Student: The target is a pyridoxamine 5'-phosphate oxidase N-terminal domain-containing protein from Bacteria. Its sequence: MTNNLSEIKLLLATKERPVAFLATVDNQGRPRVRPLNLMITPRGFYLATSRKSRKVAEVQNNSAVELVTLFPTEAGTGYLRLAGRAQEVKGEEKRHAVEETHYPVEVYWTGVEDPDLAVFRVDLERVEYIRPGEDDPLDVTPGFTEP
The starting minibinder: NHRRLRELRRRAKAAKKRFRKIAAQLAAAMGMTALARSIAGSTTDDLEILMMRMDYLLSMDYDTPEQRRLFDQAVETMKEIMSLQRQIDAVEAQ

Predicted structure:
Amino acid sequence: MTNNLSEIKLLLATKERPVAFLATVDNQGRPRVRPLNLMITPRGFYLATSRKSRKVAEVQNNSAVELVTLFPTEAGTGYLRLAGRAQEVKGEEKRHAVEETHYPVEVYWTGVEDPDLAVFRVDLERVEYIRPGEDDPLDVTPGFTEP
Amino acid sequence: NHRRLRELRRRAKAAKKRFRKIAAQLAAAMGMTALARSIAGSTTDDLEILMMRMDYLLSMDYDTPEQRRLFDQAVETMKEIMSLQRQIDAVEAQ
Repeated sequence: MTNNLSEIKLLLATKERPVAFLATVDNQGRPRVRPLNLMITPRGFYLATSRKSRKVAEVQNNSAVELVTLFPTEAGTGYLRLAGRAQEVKGEEKRHAVEETHYPVEVYWTGVEDPDLAVFRVDLERVEYIRPGEDDPLDVTPGFTEP
Repeated sequence: NHRRLRELRRRAKAAKKRFRKIAAQLAAAMGMTALARSIAGSTTDDLEILMMRMDYLLSMDYDTPEQRRLFDQAVETMKEIMSLQRQIDAVEAQ
């Protein structure tokens, strides 16, 4: 029988720098969405962005976020939806997230220690998977939130 | 500092315009004709939007020497924009 977690990990590994679409809530309670690179590590999912960006101000006011990443395959396009809360990480965790994913900080910042580089961990509350070629969403949360 | 700040902002605006042109050329080289036209018609200088566009370019694979050259030019131009922005921020903090 198919192991959903293993299947999802294989799909995520098909791209070095997958894009995800990050949804945030603004100060008027309206949704905002934009693309960014999804940083995938053994410890979880991270995001890197400018501290001065509107999305950081939005997350600081309301940490609720959702991301979706797509799995385009011959069988059809699947999805992974990650819902949770964005928490800024600093110090060693920040450095490890950047290094392990080879996130190209030098494109935007002077280095990992640049004060304008903000890195967030997504503390997952719900994970939903739509397998490529199928229509039924699967709640795969236990596979991503268990120790 | 007003004169310095105006000069830095002018250089940043020019670099942003070059970035939009390079990104449009790259999209065209990848066969993404609709995206290329959309970028070419854009006049945005909003740094957050340009950085989101660069994030998208960073997520793609490039197969030809022309695509790789244009991607490298986009990266170098974004570095220039960010360097100018840091200088602007430094002058404003004085």
Every structure and every verdict on binding we discuss is computed; none comes from an experiment. First candidate: p.Asp46Glu/p.Glu48Gln/p.Ser59Met/p.Val75Ala. In the parent, loop residue Asp46 forms a salt bridge with the target's Arg54. Glu48, on the binder's third helix, does the same with Arg54 and Lys55, packs against Ser53 and Arg54, and hydrogen-bonds to Arg54's backbone. Ser59 and Val75 make only slight contacts. Does this leave binding unchanged?

Tutor: No, predicted binding goes down. The binder settles in a different pose, where Glu46, Gln48 and Ala75 have no steady target contact and Met59 packs on Pro35. Gln48 has no charge to offer Arg54 and Lys55, which may contribute, but four mutations arrive together and the contacts can't divide the blame.

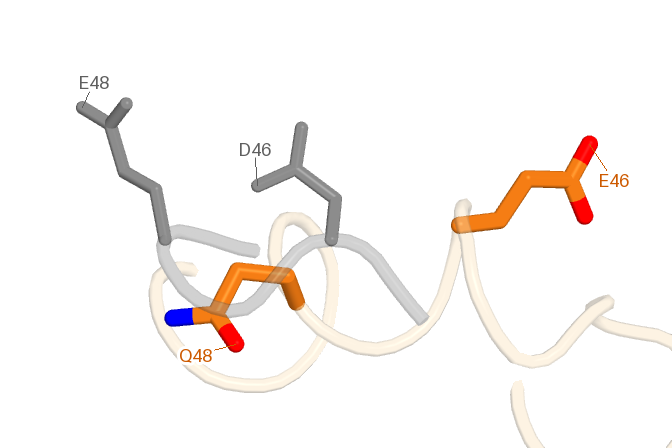
Close-up of p.Glu48Gln and p.Asp46Glu, old side chains gray and new ones orange, with the old binder laid onto the new pose and no target residue (blue) near enough to be drawn. Only one of the repeated predictions is pictured each time, with dashes for its possible hydrogen bonds; a bond that most other predictions lack is treated as absent in the text.

Student: The parent stays the starting design, then. Next is p.Met78Asn alone. Met78 sits on the fourth helix and packs against the target's Val107 and Tyr108. If it were adopted, would it be worth keeping for binding?

Tutor: No, binding is predicted to decline sharply with it. Asn78 only grazes Val107 and Tyr108, and two neighbours lose contacts as well: Met52 with Arg34, and Lys79 with Val107. The likely reason is that a shorter, polar side chain fills this greasy spot poorly. As a single mutation, this one is a clean test.

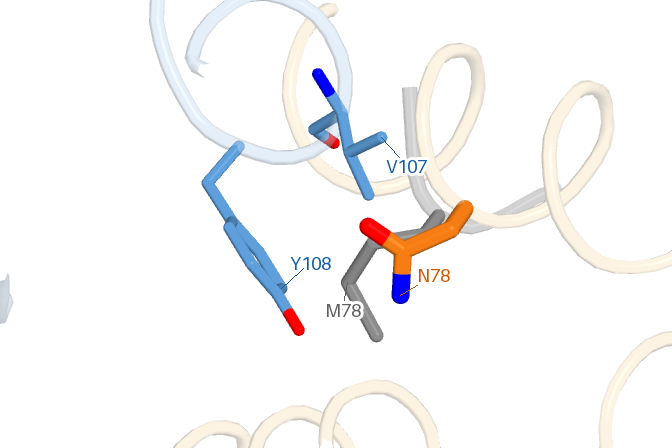
Close-up of p.Met78Asn beside the target's Val107 and Tyr108.

Student: Same parent, now p.Met51Leu/p.Lys79Val. Met51, on helix 3, packs on the target's Tyr108 and its backbone hydrogen-bonds there too. Lys79, on helix 4, lies against Glu106 and Val107. Does the pair favour binding or disfavour it?

Tutor: It disfavours it, strongly, by prediction. The model can't place this variant reliably on the target, so there are no new contacts to interpret. Val79 does give up a positive charge near Glu106, but nothing here separates that from the change at Met51.

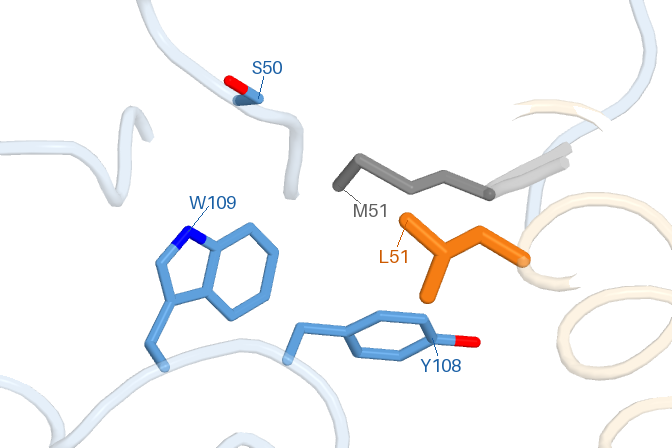
Close-up of p.Met51Leu with the target's Ser50, Tyr108 and Trp109.

Student: Still from the starting design: p.Glu48Tyr/p.Met52Tyr/p.Arg86Tyr/p.Asp89Glu. Glu48 has the contacts we covered, and Met52 packs on the target's Arg34. On helix 4, Arg86 hydrogen-bonds to Tyr108's backbone and packs on Thr110, while Asp89 pairs with Lys52. I'm tempted to drop this candidate. Would that mean missing a better binder?

Tutor: No, drop it; predicted binding falls a long way. Tyr52 gains contacts with Pro35 and Lys55, and Glu89 keeps the salt bridge to Lys52. Against that, Tyr48 keeps only Ser53, Tyr86 touches nothing steadily, and Asp46 loses Arg54. Losing charged partners for Arg54 and Lys55 is a plausible cause, though not an isolated one.

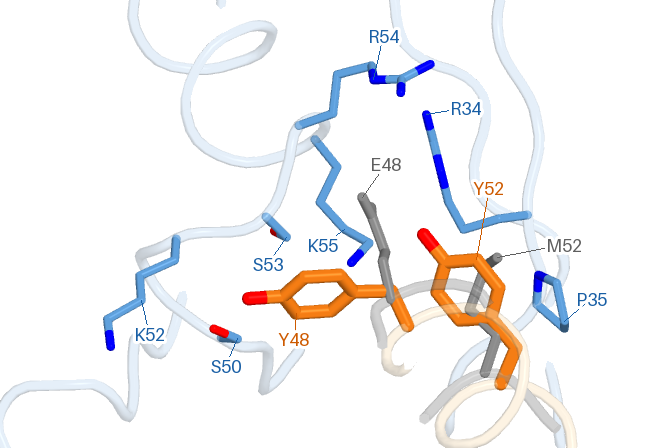
Close-up of p.Glu48Tyr and p.Met52Tyr with the target's Arg34, Pro35, Ser50, Lys52, Ser53, Arg54 and Lys55.

Student: Next, p.Thr33Asp/p.Tyr56Leu/p.Leu57Phe/p.Met60Ala. None of these four, on helix 2, on helix 3 and in the loop after it, has steady contact with the target. Might this variant be expected to bind more poorly?

Tutor: No; it is predicted to bind better, and it becomes the parent. Leu56 now packs on the target's Val19 and Pro35, a sensible match of greasy surfaces. The other three still don't touch the target, so whether they help within the binder is left open.

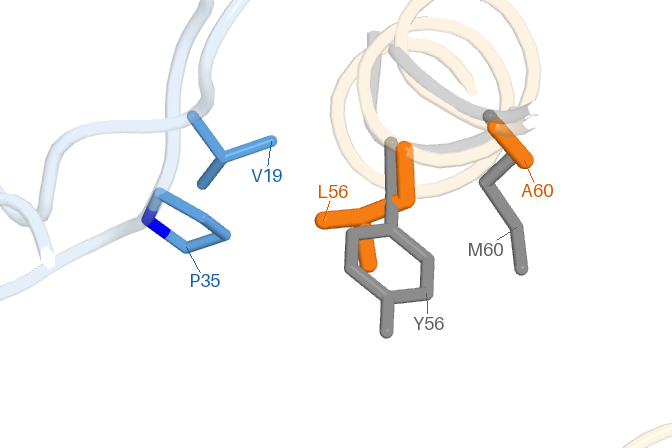
Close-up of p.Tyr56Leu and p.Met60Ala with the target's Val19 and Pro35.

Student: On that new parent, p.Met78Lys/p.Lys79Met. Met78 still packs on Val107 and Tyr108, and Lys79 on Glu106 and Val107. Categorise it: affinity-enhancing, affinity-reducing or affinity-neutral?

Tutor: Affinity-reducing, and heavily so, by prediction. The binder shifts to another pose in which neither residue holds a steady contact. A charged Lys78 probably suits the patch by Val107 and Tyr108 badly, which agrees with the Asn78 result, but Met79 changed too.

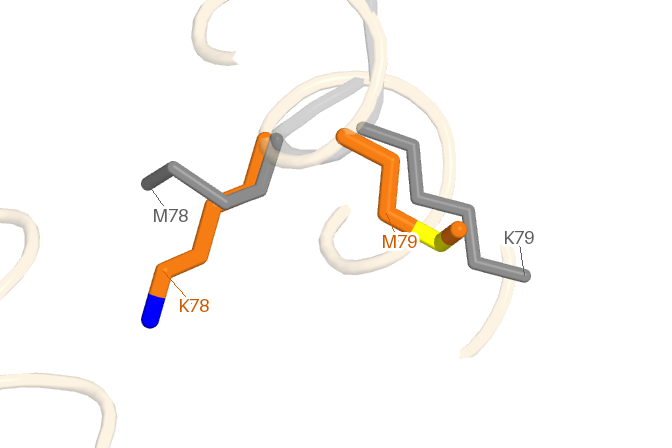
Close-up of p.Met78Lys and p.Lys79Met, the old binder laid onto the new pose, with no target residue near enough to be drawn.

Student: Now p.Glu48Met/p.Leu56Asn. Glu48 still bridges to Arg54 and Lys55, and Leu56 has its packing on Val19 and Pro35. Does binding stay unchanged?

Tutor: No, it is predicted to go down, by a lot. No dependable placement emerges, so the contacts can't explain the loss. The pair removes a negative charge facing two positive residues and puts a polar group against a greasy patch; either could matter.

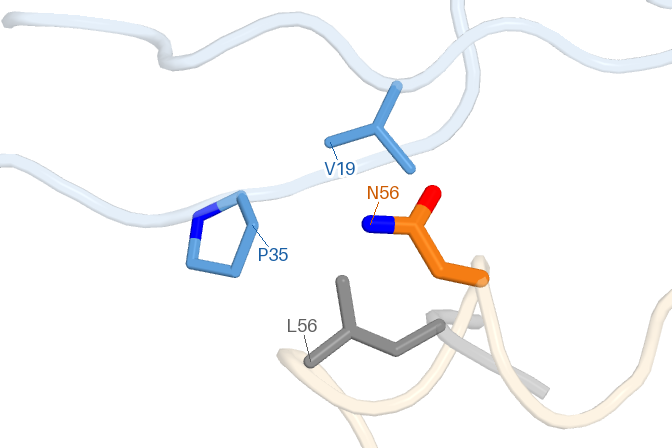
Close-up of p.Leu56Asn, laid onto the earlier design's pose, with the target's Val19 and Pro35.

Student: Then p.Glu48Asp/p.Asp55Asn, a gentler pair. Asp55, mid-helix 3, hydrogen-bonds through its backbone to the target's Asn37 and Tyr108, and through its side chain to Tyr108. Would this be worth keeping?

Tutor: No, predicted binding declines with it. Asn55 actually reaches more partners, with side-chain hydrogen bonds to Asn37, Tyr103 and Tyr108. But Asp48 keeps only the salt bridge to Lys55, Leu56 loses Pro35, and Ser59 loses a backbone hydrogen bond to Lys15. Asp48 is shorter than Glu, which may explain its thinner contacts.

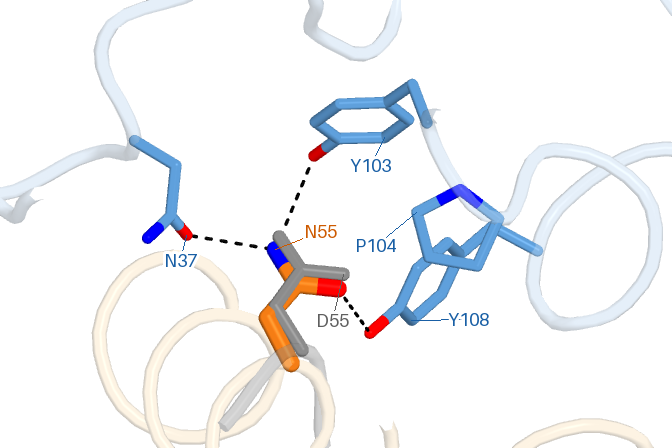
Close-up of p.Asp55Asn, the old binder laid onto the new pose, with the target's Asn37, Tyr103, Pro104 and Tyr108.

Student: What about p.Glu48Asp/p.Asp55Glu/p.Leu56Asn/p.Lys79Ser? The parent's contacts at all four positions are as before. Does the set favour binding or disfavour it?

Tutor: It disfavours it, strongly, in the predictions. Glu55 does well on paper, with side-chain hydrogen bonds to Tyr103, Tyr108 and Asn37's backbone. Ser79 hydrogen-bonds to Val107's backbone. Yet Asp48 has no salt bridge left, Asn56 only grazes Val19 and Pro35, and Met51 loses its backbone bond to Tyr108. Polar Asn56 is a likely contributor, but not a proven one.

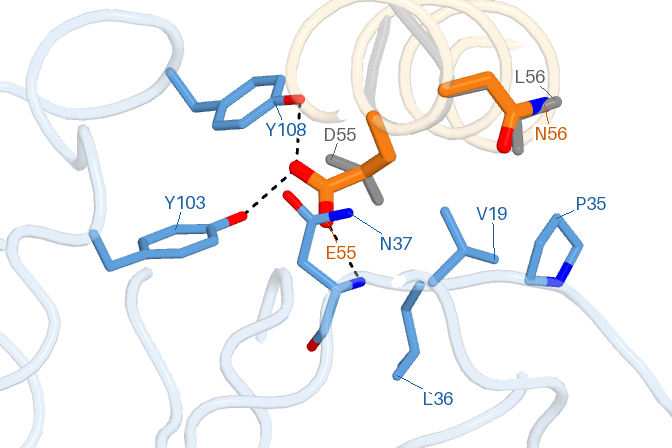
Close-up of p.Asp55Glu and p.Leu56Asn with the target's Val19, Pro35, Leu36, Asn37, Tyr103 and Tyr108.

Student: Next, p.Ser59Ala/p.Met82Ile/p.Arg86Leu/p.Asp89Ser. Ser59, near the end of helix 3, has its backbone bond to Lys15. Met82 packs on Tyr108, Arg86 holds Tyr108's backbone and Thr110, and Asp89 pairs with Lys52. If I drop it, do I miss a better binder?

Tutor: No, drop it; binding is predicted to fall far. The model finds no convincing way to dock it. Leu86 and Ser89 both give up charge, including the partner for Lys52, but with four changes and no pose to read, the cause stays open.

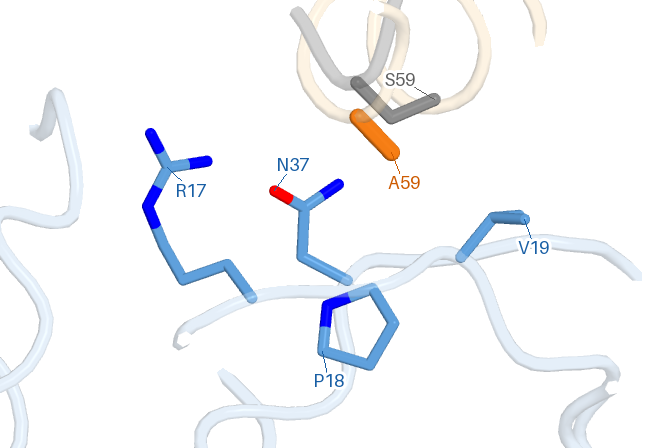
Close-up of p.Ser59Ala with the target's Arg17, Pro18, Val19 and Asn37.

Student: And p.Glu48Asp/p.Ser59Thr, where Glu48 bridges to Arg54 and Lys55 and Ser59 bonds to Lys15? Might it bind more poorly?

Tutor: Yes, poorer binding is expected. Asp48 keeps Ser53 and the salt bridge to Arg54 but loses Lys55. Thr59 packs on Val19 and gives up the Lys15 bond. Asp48's shorter reach is again a reasonable suspect, shared with Thr59.

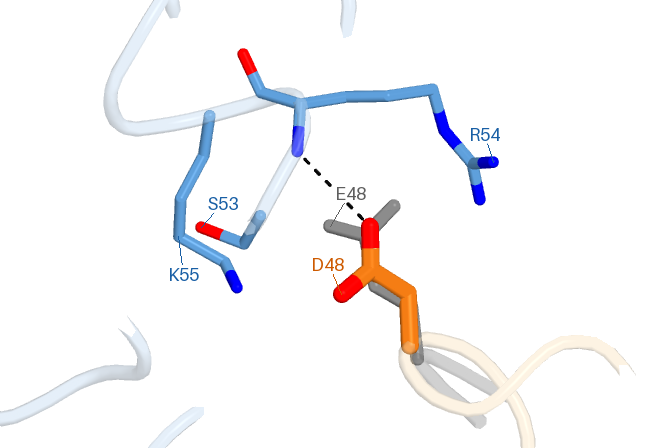
Close-up of p.Glu48Asp with the target's Ser53, Arg54 and Lys55.

Student: A single mutation now: p.Leu56His, replacing the Leu that packs on Val19 and Pro35. Enhancing, reducing or neutral?

Tutor: Affinity-reducing, by a large predicted margin. His56 still packs on Pro35 but loses Val19, and Ser59's bond to Lys15 goes too. A more polar ring probably suits this greasy patch less than Leu does. Nothing else changed, so this supports Leu56 directly.

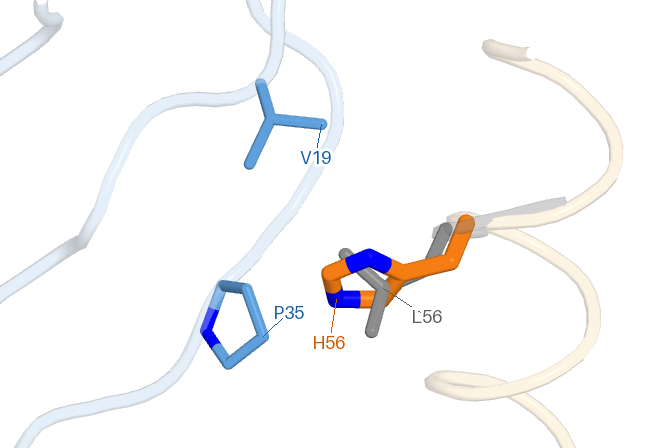
Close-up of p.Leu56His with the target's Val19 and Pro35.

Student: Then p.Asp55Tyr/p.Ser59Asp. Asp55 has its hydrogen bonds to Asn37 and Tyr108, and Ser59 its bond to Lys15. Is binding unchanged?

Tutor: No, it is predicted to go down sharply, despite some attractive new contacts. Tyr55 packs on Pro35, Leu36, Asn37 and Tyr108, and Asp59 forms a salt bridge with Lys15. However, Tyr55 keeps only the backbone bond to Asn37, and Leu56 loses both Val19 and Pro35. The bulk of Tyr55 may be what disturbs its neighbour.

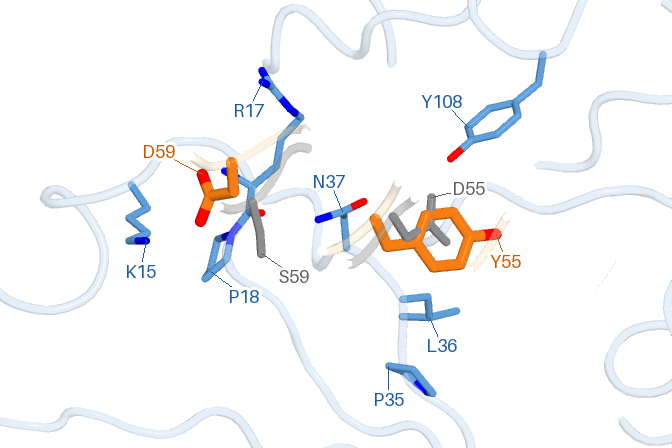
Close-up of p.Asp55Tyr and p.Ser59Asp with the target's Lys15, Arg17, Pro18, Pro35, Leu36, Asn37 and Tyr108.

Student: On helix 4 again, p.Met78Leu/p.Arg86Phe. Met78 packs on Val107 and Tyr108; Arg86 reaches Tyr108's backbone and Thr110. Worth keeping?

Tutor: No, predicted binding declines steeply with it. Once more there is no trustworthy pose. Leu78 is still greasy, so polarity can't be the complaint there; Phe86 loses Arg's charge and hydrogen-bonding ability, which may matter more.

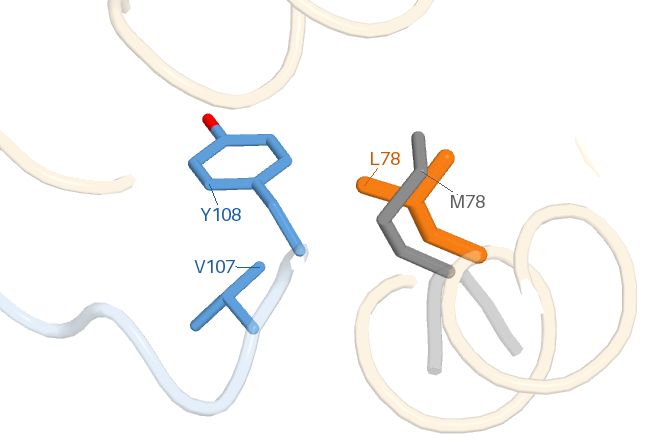
Close-up of p.Met78Leu with the target's Val107 and Tyr108.

Student: Next, p.Ile49Glu/p.Asp61Asn. Neither Ile49, on helix 3, nor Asp61, in the following loop, steadily touches the target. Favours binding or disfavours it?

Tutor: It favours it, by prediction, and this becomes the parent. Glu49 comes just within reach of Arg54, where its negative charge may help a little. Asn61 stays clear of the target. Ser59 swaps its Lys15 bond for a side-chain hydrogen bond to Arg17's backbone, and Met52 loses its packing on Pro35. The contacts don't fully account for the gain, and the two mutations aren't separated.

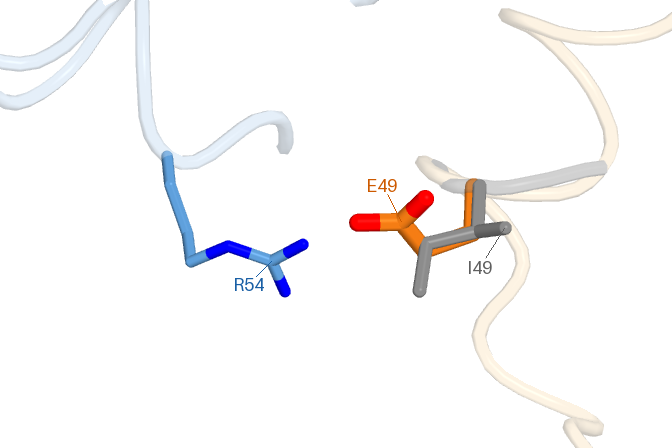
Close-up of p.Ile49Glu with the target's Arg54.

Student: On that parent, p.Asp46Ala/p.Met54Ile/p.Lys79Leu/p.Met82Val. Asp46 bridges to Arg54, Met54 packs on Val107 and Tyr108, Lys79 on Glu106 and Val107, and Met82 on Tyr108. Would dropping it lose a better binder?

Tutor: No, drop it; predicted binding falls heavily. The modelled complex is too uncertain to yield contacts. Ala46 can't form the salt bridge to Arg54, a plausible part of the loss among four changes.

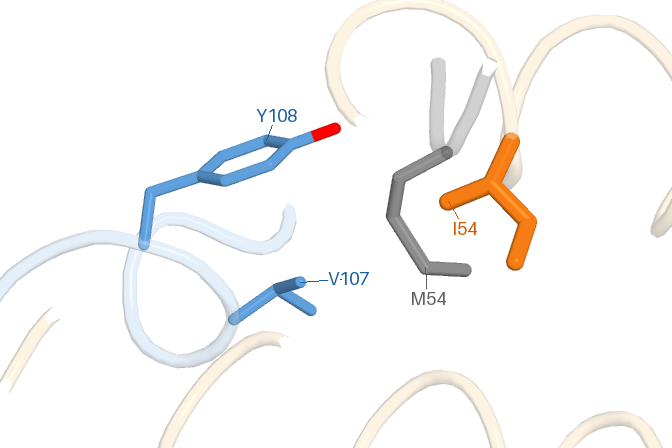
Close-up of p.Met54Ile, laid onto the earlier design's pose, with the target's Val107 and Tyr108.

Student: Now p.Met52Glu alone. Met52 packs on the target's Arg34. Might this bind more poorly?

Tutor: No; it is predicted to bind better, and it becomes the parent. Glu52 still packs on Arg34 and adds packing and a salt bridge with Lys55. Glu48 also gains a hydrogen bond to Lys55's backbone, and Asp55 one to Asn37's. A negative charge beside positive residues is the likely reason, and here a single mutation earns the credit.

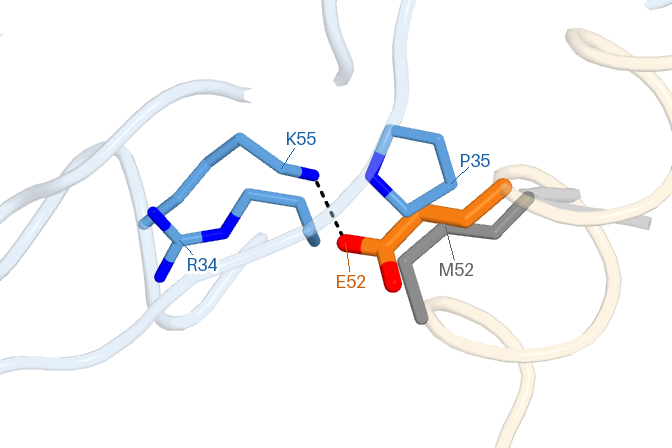
Close-up of p.Met52Glu with the target's Arg34, Pro35 and Lys55.

Student: On top of that, p.Glu48Tyr/p.Asp55Glu/p.Leu58Ala/p.Met78Ile. Glu48 and Asp55 have the bonds just described, Leu58 packs on Pro104 and Tyr108, and Met78 on Val107 and Tyr108. How do you categorise it?

Tutor: Affinity-reducing, by a wide predicted margin. Tyr48 packs on Ser50, Lys52 and Ser53 but has no salt bridges. Glu55 keeps its side-chain hydrogen bonds and loses the backbone ones. Ala58 is too small to fill Leu58's place and leaves Pro104 and Tyr108, while Ile78 keeps only Tyr108. Several losses coincide, so none can be singled out.

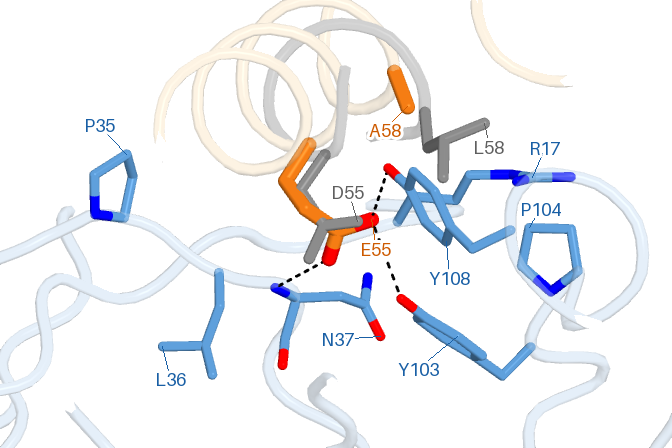
Close-up of p.Asp55Glu and p.Leu58Ala with the target's Arg17, Pro35, Leu36, Asn37, Tyr103, Pro104 and Tyr108.

Student: So which design ends up best?

Tutor: The parent carrying p.Met52Glu, predicted to bind far better than the starting design. Its sequence: NHRRLRELRRRAKAAKKRFRKIAAQLAAAMGMDALARSIAGSTTDDLEELMERMDLFLSANYDTPEQRRLFDQAVETMKEIMSLQRQIDAVEAQ

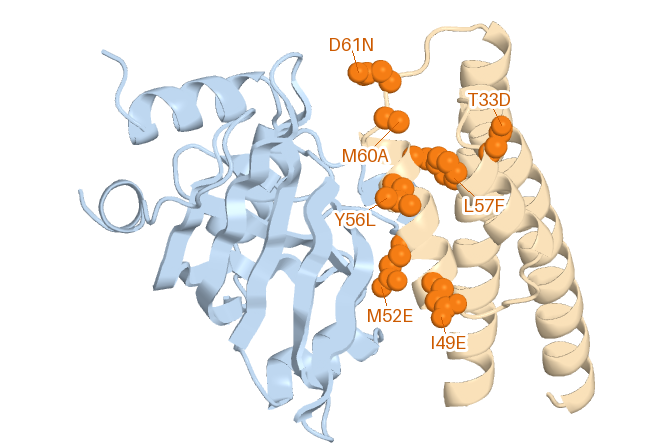
The whole final complex, target pale blue and binder pale orange, with side chains that differ from the start shown as orange spheres.

Student: What does this target want from a binder?

Tutor: The predictions favour three things. First, negative charge facing Arg54 and Lys55. Glu52 is the clearest case; Asp46 and Glu48 fit the pattern, and every replacement of Glu48 ranks lower, even Asp, though always alongside other changes.

Second, greasy side chains where the target is greasy. Leu56 suits Val19 and Pro35, and His there is clearly worse. Met78 suits Val107 and Tyr108, and Asn there is clearly worse; Lys, Leu and Ile also lose, but in company. Met51, Met54, Leu58 and Met82 gather around Tyr108, and no set that alters them ranks better.

Third, well-placed polar contacts. Asp55 bonds to Asn37, Tyr103 and Tyr108, Arg86 holds Tyr108's backbone, and Asp89 pairs with Lys52. Keeping them looks prudent, though none is tested alone.

Avoid polar residues at 56 and 78, and avoid trading Glu48 for a neutral side chain. Don't simply count new contacts, either: Tyr55 and Glu55 both gain some, in sets predicted to bind much worse.